Reading a nanobody interface with a bacterial RloB domain-containing protein

The starting design was a 114-residue nanobody that sat against a largely helical patch of its target, a bacterial RloB domain-containing protein, or possibly one domain of it.

Target sequence: MLTTILLVGEGKTEFVFLSHLKSLYIQRNCGIKLTIRNARGKGPEHIVDFAVRQRYNAAYDRVAVLLDTDLAWPDATKKKARKNKLTLLGSTPCIEGFLLDILAQYVPPETPACKQRCTDIIAGSLLEQESFQTQFTQELLEARRSDIAILDELLKYFE

Starting nanobody: QVQLQESGGGLVQAGGSLRLSCAASGSISSFDSMGWYRQAPGKQREFVAISVLDAELYAGSVKGRFTISRDNAKNTVYLQMNSLEPEDTAVYYCNVYIRRREYWGQGTQVTVSA

Residues are numbered sequentially along each chain, not by an antibody scheme. All structures and outcomes described here were computed, and none was measured in an experiment.

From the binder's CDR2 loop, Val52, Leu53 and Leu57 covered a nonpolar patch formed by target Leu103 and Leu140, while binder Asp54 hydrogen-bonded to target Thr137, close to Glu139. Binder Ser33, Ile50 and Tyr97 gathered around the target loop from Ala104 to Tyr106, and Arg100 in CDR3 formed a salt bridge with target Asp101. In the framework, Tyr37 and Phe47 met target Arg117 and Ile121, respectively.

1. With p.Asp54Ser and p.Tyr97Asn together, the modelled interaction got stronger. Binder Ser54 gave up the bond to target Thr137 and hydrogen-bonded to Glu139, replacing a like-charge pairing with a favorable one. Binder Asn97 still touched target Gln105 but lost the tyrosine's contacts with Tyr106, which binder Glu102 now reached, along with Arg117. Relief of repulsion is a plausible explanation, though neither change was tested alone. Both were carried forward.

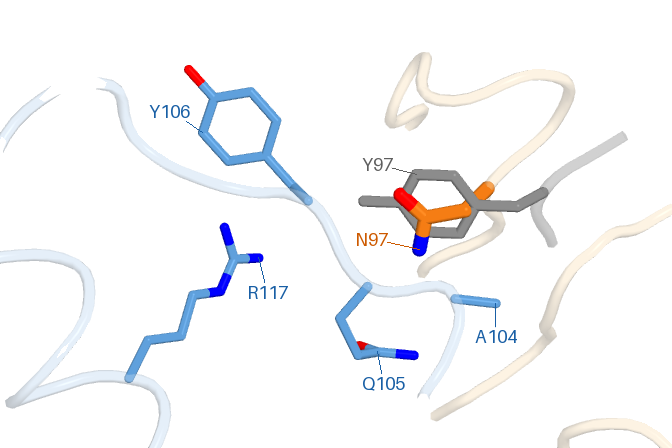
The p.Tyr97Asn change, with the old side chain in gray, the new one in orange, and target Ala104, Gln105, Tyr106 and Arg117 in blue. Here and below, any dashes link polar atoms that lie close in one sampled model; the discussion ignores those that don't recur across predictions.

2. The pair p.Leu53Arg and p.Asn97Lys was predicted to destabilize the complex greatly. Binder Leu53 had rested on target Leu140 and Ala143, and Asn97 on target Gln105, but the mutant could not be placed reliably on the target. A long, charged side chain may have suited either site poorly, and the two effects could not be separated.

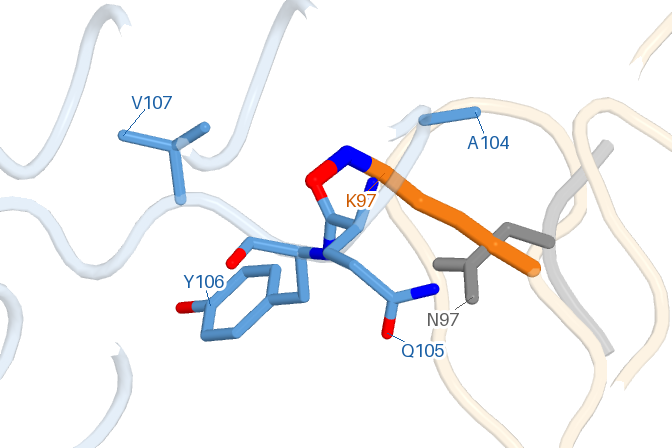
The p.Asn97Lys change beside target Ala104, Gln105, Tyr106 and Val107.

3. After p.Asn95Gly, the modelled interface deteriorated sharply. Binder Asn95 had only grazed target Gln105, and glycine made no lasting contact, while binder Leu53 lost touch with target Ala143. These small losses hardly explain the result. The asparagine may have supported the base of CDR3, which a flexible glycine would do less well.

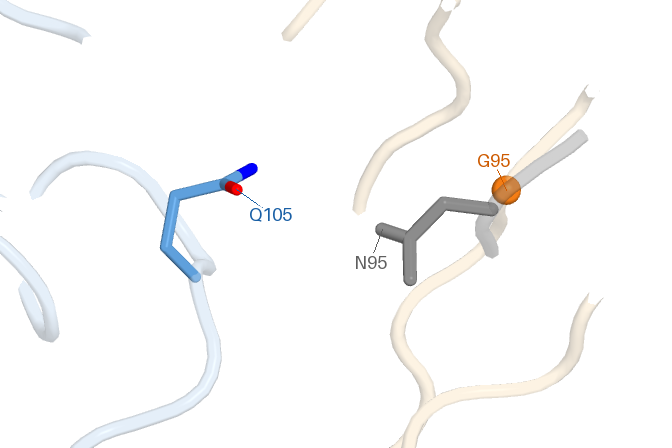
The p.Asn95Gly change beside target Gln105.

4. The single change p.Ala55Thr was predicted to stabilize the complex. Binder Ala55 had made no consistent contact, whereas threonine brushed target Gln135, Thr137 and Leu140. Its slightly larger side chain probably filled some space at this partly polar edge, although the contacts were light. This mutant became the best design so far.

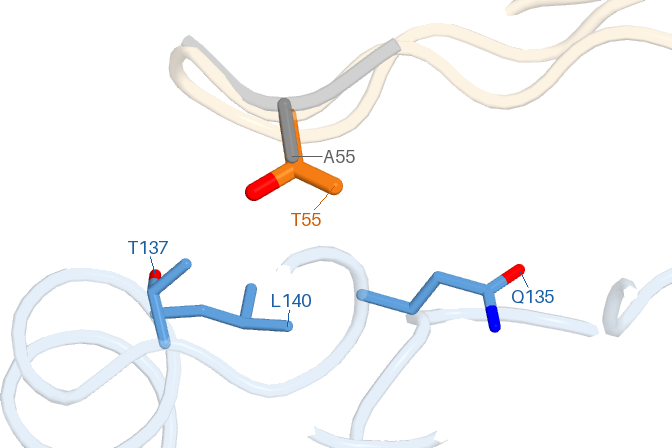
The p.Ala55Thr change near target Gln135, Thr137 and Leu140.

5. Introducing p.Ser29Arg left the modelled interaction about as strong as before. Neither serine nor arginine at this CDR1 position engaged the target, so the added charge apparently had no partner. The change was not kept.

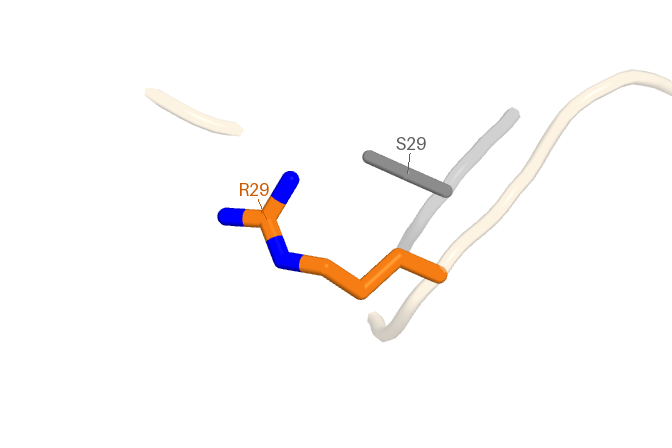
The p.Ser29Arg change, with no target residue near enough to be drawn.

6. Combining p.Val52Trp with p.Asn97Tyr made the modelled interaction much weaker, and no dependable binding arrangement emerged. Binder Val52 had nestled against target Leu103 and Leu140, while Asn97 had touched target Gln105 and bonded to the Tyr106 backbone. Since the starting design had accommodated Tyr97, crowding by the bulky tryptophan is the likelier cause, though it was not isolated.

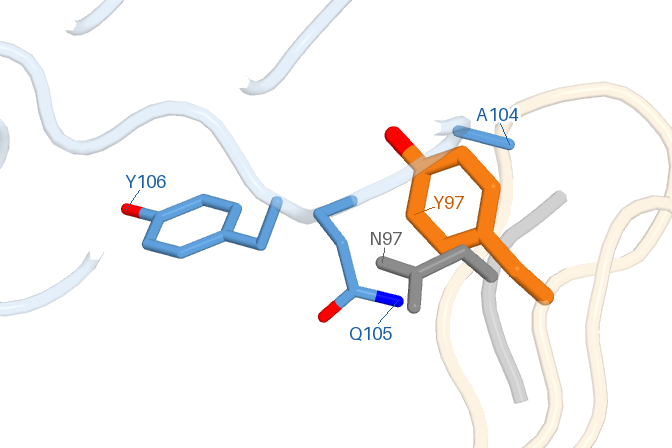
The p.Asn97Tyr change beside target Ala104, Gln105 and Tyr106.

7. With p.Ser54Tyr, the predicted stability of the complex hardly moved. The binder's serine had hydrogen-bonded to target Glu139, and the tyrosine lay against that residue instead. Binder Phe31 gained contact with target Ala143, while binder Ser33 lost its bond to the target Ala104 backbone. Gains and losses seemed to balance, and serine stayed.

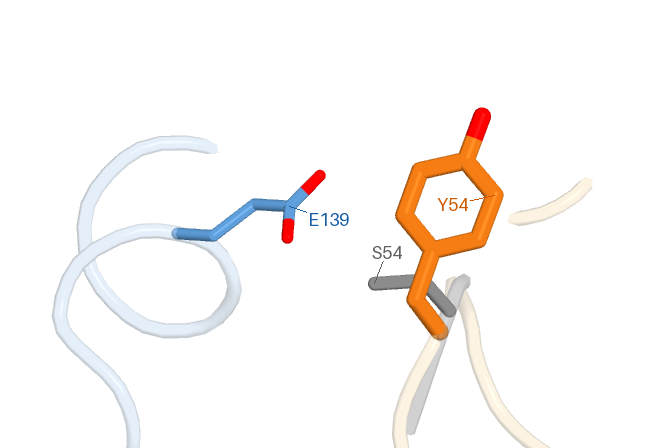
The p.Ser54Tyr change beside target Glu139.

8. The change p.Ile50Arg was predicted to destabilize the complex. Binder Ile50 had leaned on target Gln105, but arginine hydrogen-bonded to target Gln135 and the whole nanobody shifted. Binder Ser33 lost its bond to the target Ala104 backbone, and the framework contacts rearranged. The new hydrogen bond apparently did not make up for disturbing the fit of the compact isoleucine.

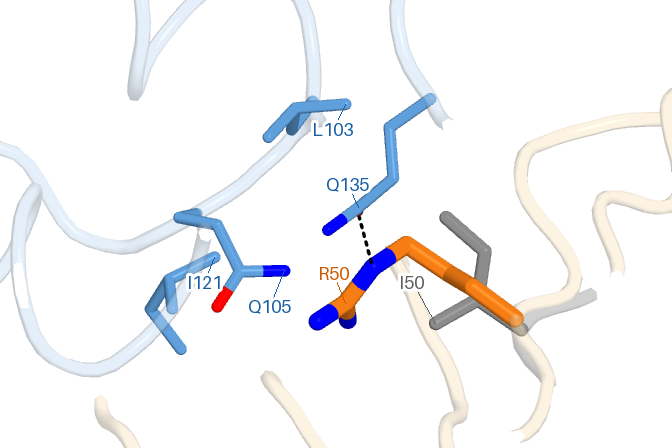
The p.Ile50Arg change, with the old binder laid onto the new pose, near target Leu103, Gln105, Ile121 and Gln135.

9. When p.Ser54Arg was paired with p.Asn97Glu, the modelled interface deteriorated greatly. Binder Arg54 did form a salt bridge with target Glu139. However, Glu97 touched target Ala104 in place of Gln105 and the Tyr106 backbone, and binder Glu102 lost target Tyr106 and Arg117. The disturbance around CDR3 may have been responsible. Whichever change mattered more, an attractive new charge pair did not guarantee a better design.

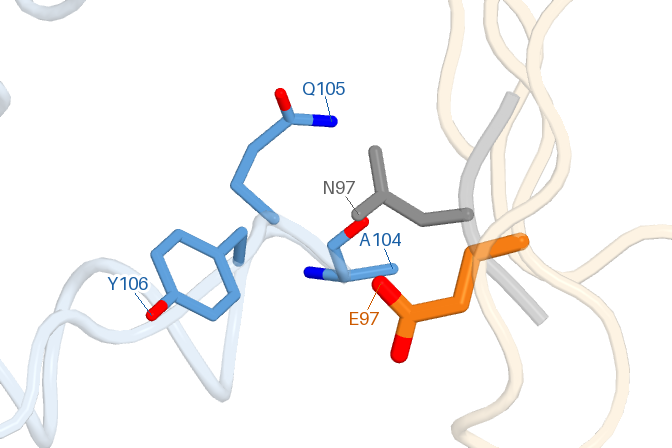
The p.Asn97Glu change beside target Ala104, Gln105 and Tyr106.

10. The mutant carrying p.Ser54Asn and p.Leu57Gly had a far weaker modelled interaction. Binder Leu57 had spanned target Leu103, Ile121 and Gln135, whereas glycine merely skimmed Thr134. Binder Asn54 did not retain the bond to target Glu139, the nanobody moved, and its Phe47 left target Asp120 and Ile121. Removing the leucine probably took away a nonpolar support, though this pair alone could not establish that.

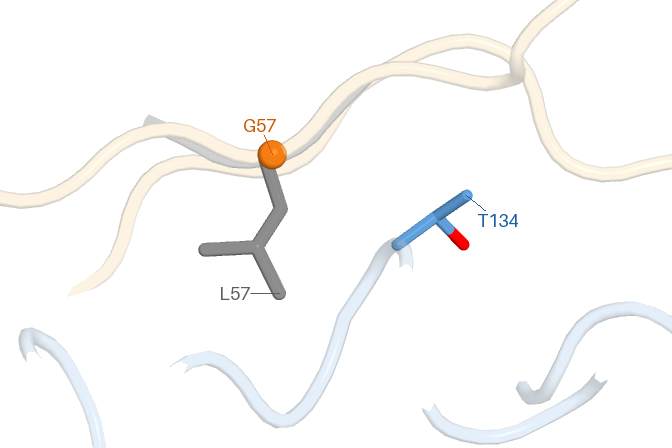
The p.Leu57Gly change, with the old binder laid onto the new pose, near target Thr134.

11. With p.Leu53Val and p.Glu56Lys, the modelled interface improved. Binder Val53 kept the leucine's contacts with target Leu140 and Ala143 and added Glu139. Binder Asp32 gained a salt bridge with target Arg144, although binder Glu102 lost its bridge with Arg117. Position 56 made no regular contact before or after. The shorter valine may have seated CDR2 better, or lysine may have suited this rather acidic surface from a distance. Both changes entered the best design so far.

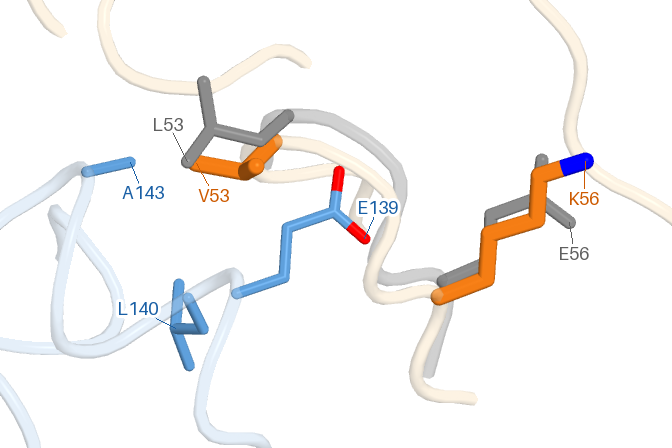
The p.Leu53Val and p.Glu56Lys changes, with target Glu139, Leu140 and Ala143.

12. On its own, p.Ser54Asn made no appreciable difference to the modelled interaction. Binder Asn54 preserved the hydrogen bond to target Glu139 and also rested against it. This tolerance, although seen in a slightly different background, pointed to the loss of Leu57 as the main problem in mutant 10. Serine was retained.

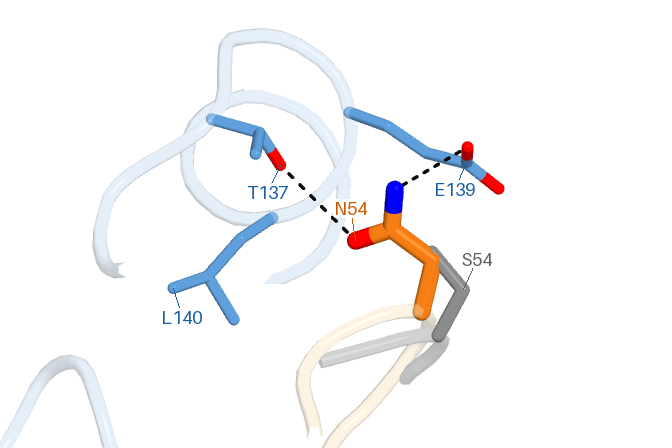
The p.Ser54Asn change near target Thr137, Glu139 and Leu140.

13. Together, p.Ser30Ile and p.Thr55Leu left the modelled interface no better and no worse. Binder position 30 stayed clear of the target, and Leu55 lay against target Gln135 as threonine had. Elsewhere, binder Phe31 reached target Ala143, while binder Asp32 lost both its bridge with target Arg144 and its unfavorable closeness to Asp147. The extra nonpolar bulk brought no evident benefit, and neither change was kept.

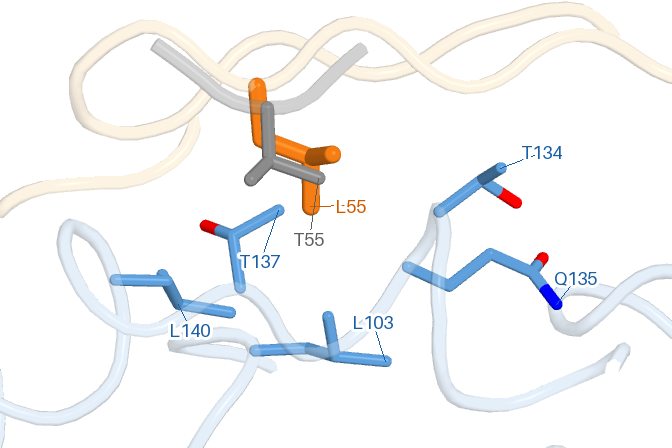
The p.Thr55Leu change near target Leu103, Thr134, Gln135, Thr137 and Leu140.

14. Making p.Ser54Tyr and p.Thr55Ile together was predicted to destabilize the complex severely. Binder Tyr54 lay against target Glu139 without the serine's hydrogen bond, and Ile55 left target Gln135 for Glu139 and Leu140. The links from binder Asp32 to target Arg144 and from binder Tyr37 to target Arg117 disappeared. Tyr54 had been tolerated in mutant 7, so the trouble may have come from isoleucine or from enlarging neighboring side chains at once.

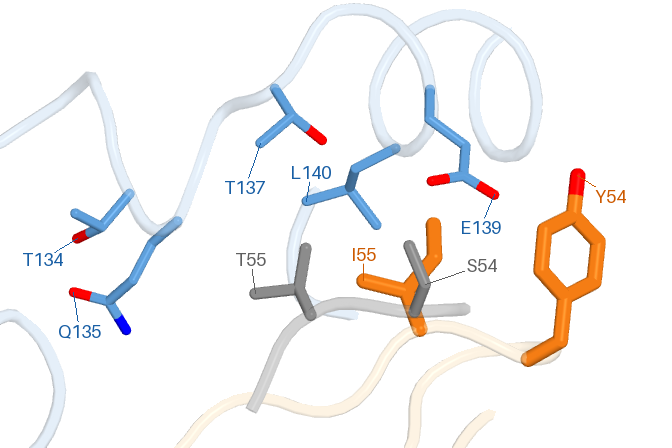
The p.Thr55Ile and p.Ser54Tyr changes near target Thr134, Gln135, Thr137, Glu139 and Leu140.

15. With p.Val52Ile and p.Arg100Tyr, the modelled interaction got weaker. Binder Ile52 kept the valine's contacts with target Leu103 and Leu140. Tyr100, by contrast, found no stable partner, forfeiting the arginine's salt bridge with target Asp101 and its hydrogen bond to the Asp147 backbone. Losing that polar anchor is the more natural explanation, though a cost from isoleucine could not be excluded.

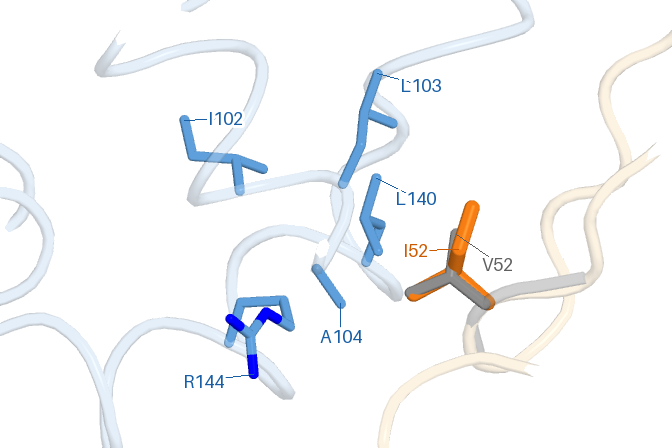
The p.Val52Ile change near target Ile102, Leu103, Ala104, Leu140 and Arg144.

16. The changes p.Ser33Tyr and p.Ser54His caused the modelled interface to deteriorate markedly. Binder Ser33 had hydrogen-bonded to target Gln105 and the Ala104 backbone, whereas tyrosine pressed against both residues and bonded to neither. Binder His54 maintained the bond to target Glu139. The damage therefore probably arose at position 33, where a small hydroxyl side chain could approach the target loop closely.

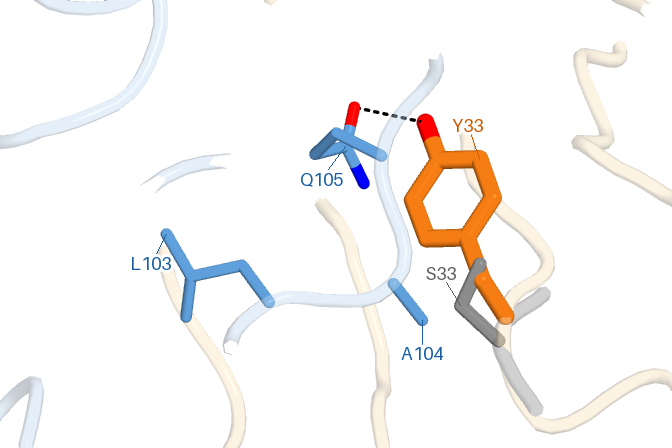
The p.Ser33Tyr change beside target Leu103, Ala104 and Gln105.

17. The combination of p.Ser29Glu and p.Thr55Leu left the predicted stability essentially unchanged. Binder position 29 again made no lasting contact, and Leu55 took over the threonine's contact with target Gln135. This agreed with mutants 5 and 13, and neither change was adopted.

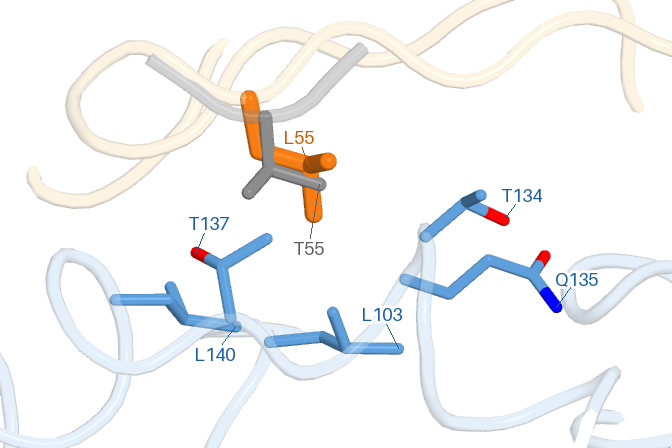
The p.Thr55Leu change near target Leu103, Thr134, Gln135, Thr137 and Leu140.

The best design overall was mutant 11, which carried p.Leu53Val, p.Asp54Ser, p.Ala55Thr, p.Glu56Lys and p.Tyr97Asn. Its modelled interaction was far stronger than that of the starting design, and its interface was predicted with confidence.

Final nanobody: QVQLQESGGGLVQAGGSLRLSCAASGSISSFDSMGWYRQAPGKQREFVAISVVSTKLYAGSVKGRFTISRDNAKNTVYLQMNSLEPEDTAVYYCNVNIRRREYWGQGTQVTVSA

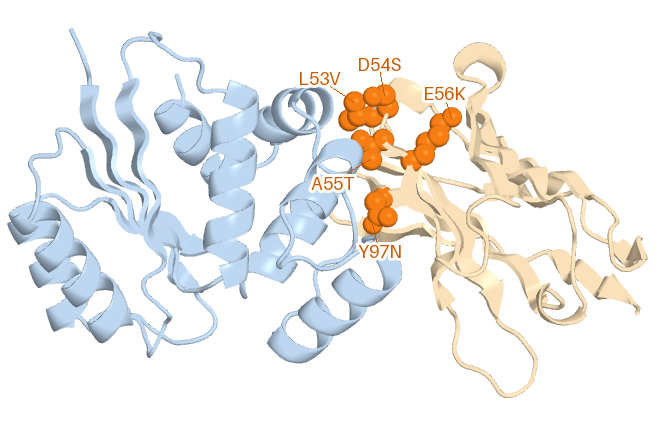
The whole final complex, with the target in pale blue, the binder in pale orange and the side chains that differ from the start as orange spheres.

For this target, the predictions favored compact nonpolar side chains at binder positions 52 and 53, and leucine at 57, over the patch around target Leu103 and Leu140. At the target's Ala104 and Gln105 loop, they favored a small hydrogen-bonding residue at binder position 33, isoleucine at 50, and asparagine at 95 and 97. Binder Arg100 supplied a positive charge for target Asp101, while framework Tyr37 and Phe47 covered target Arg117 and Ile121. Near target Glu139, binder position 54 did well with a neutral polar residue, and at 55 threonine beat alanine, with leucine apparently as good. Binder Lys56 came with a gain but had no direct partner, and positions 29 and 30 seemed to offer little.

The predictions argued against arginine at binder position 50 and glycine at 95. Less directly, since these changes came in pairs, they disfavored large aromatic rings at 33 or 52, charged residues at 53 or 97, an acid at 54, removal of Leu57 or Arg100, and Tyr54 combined with Ile55.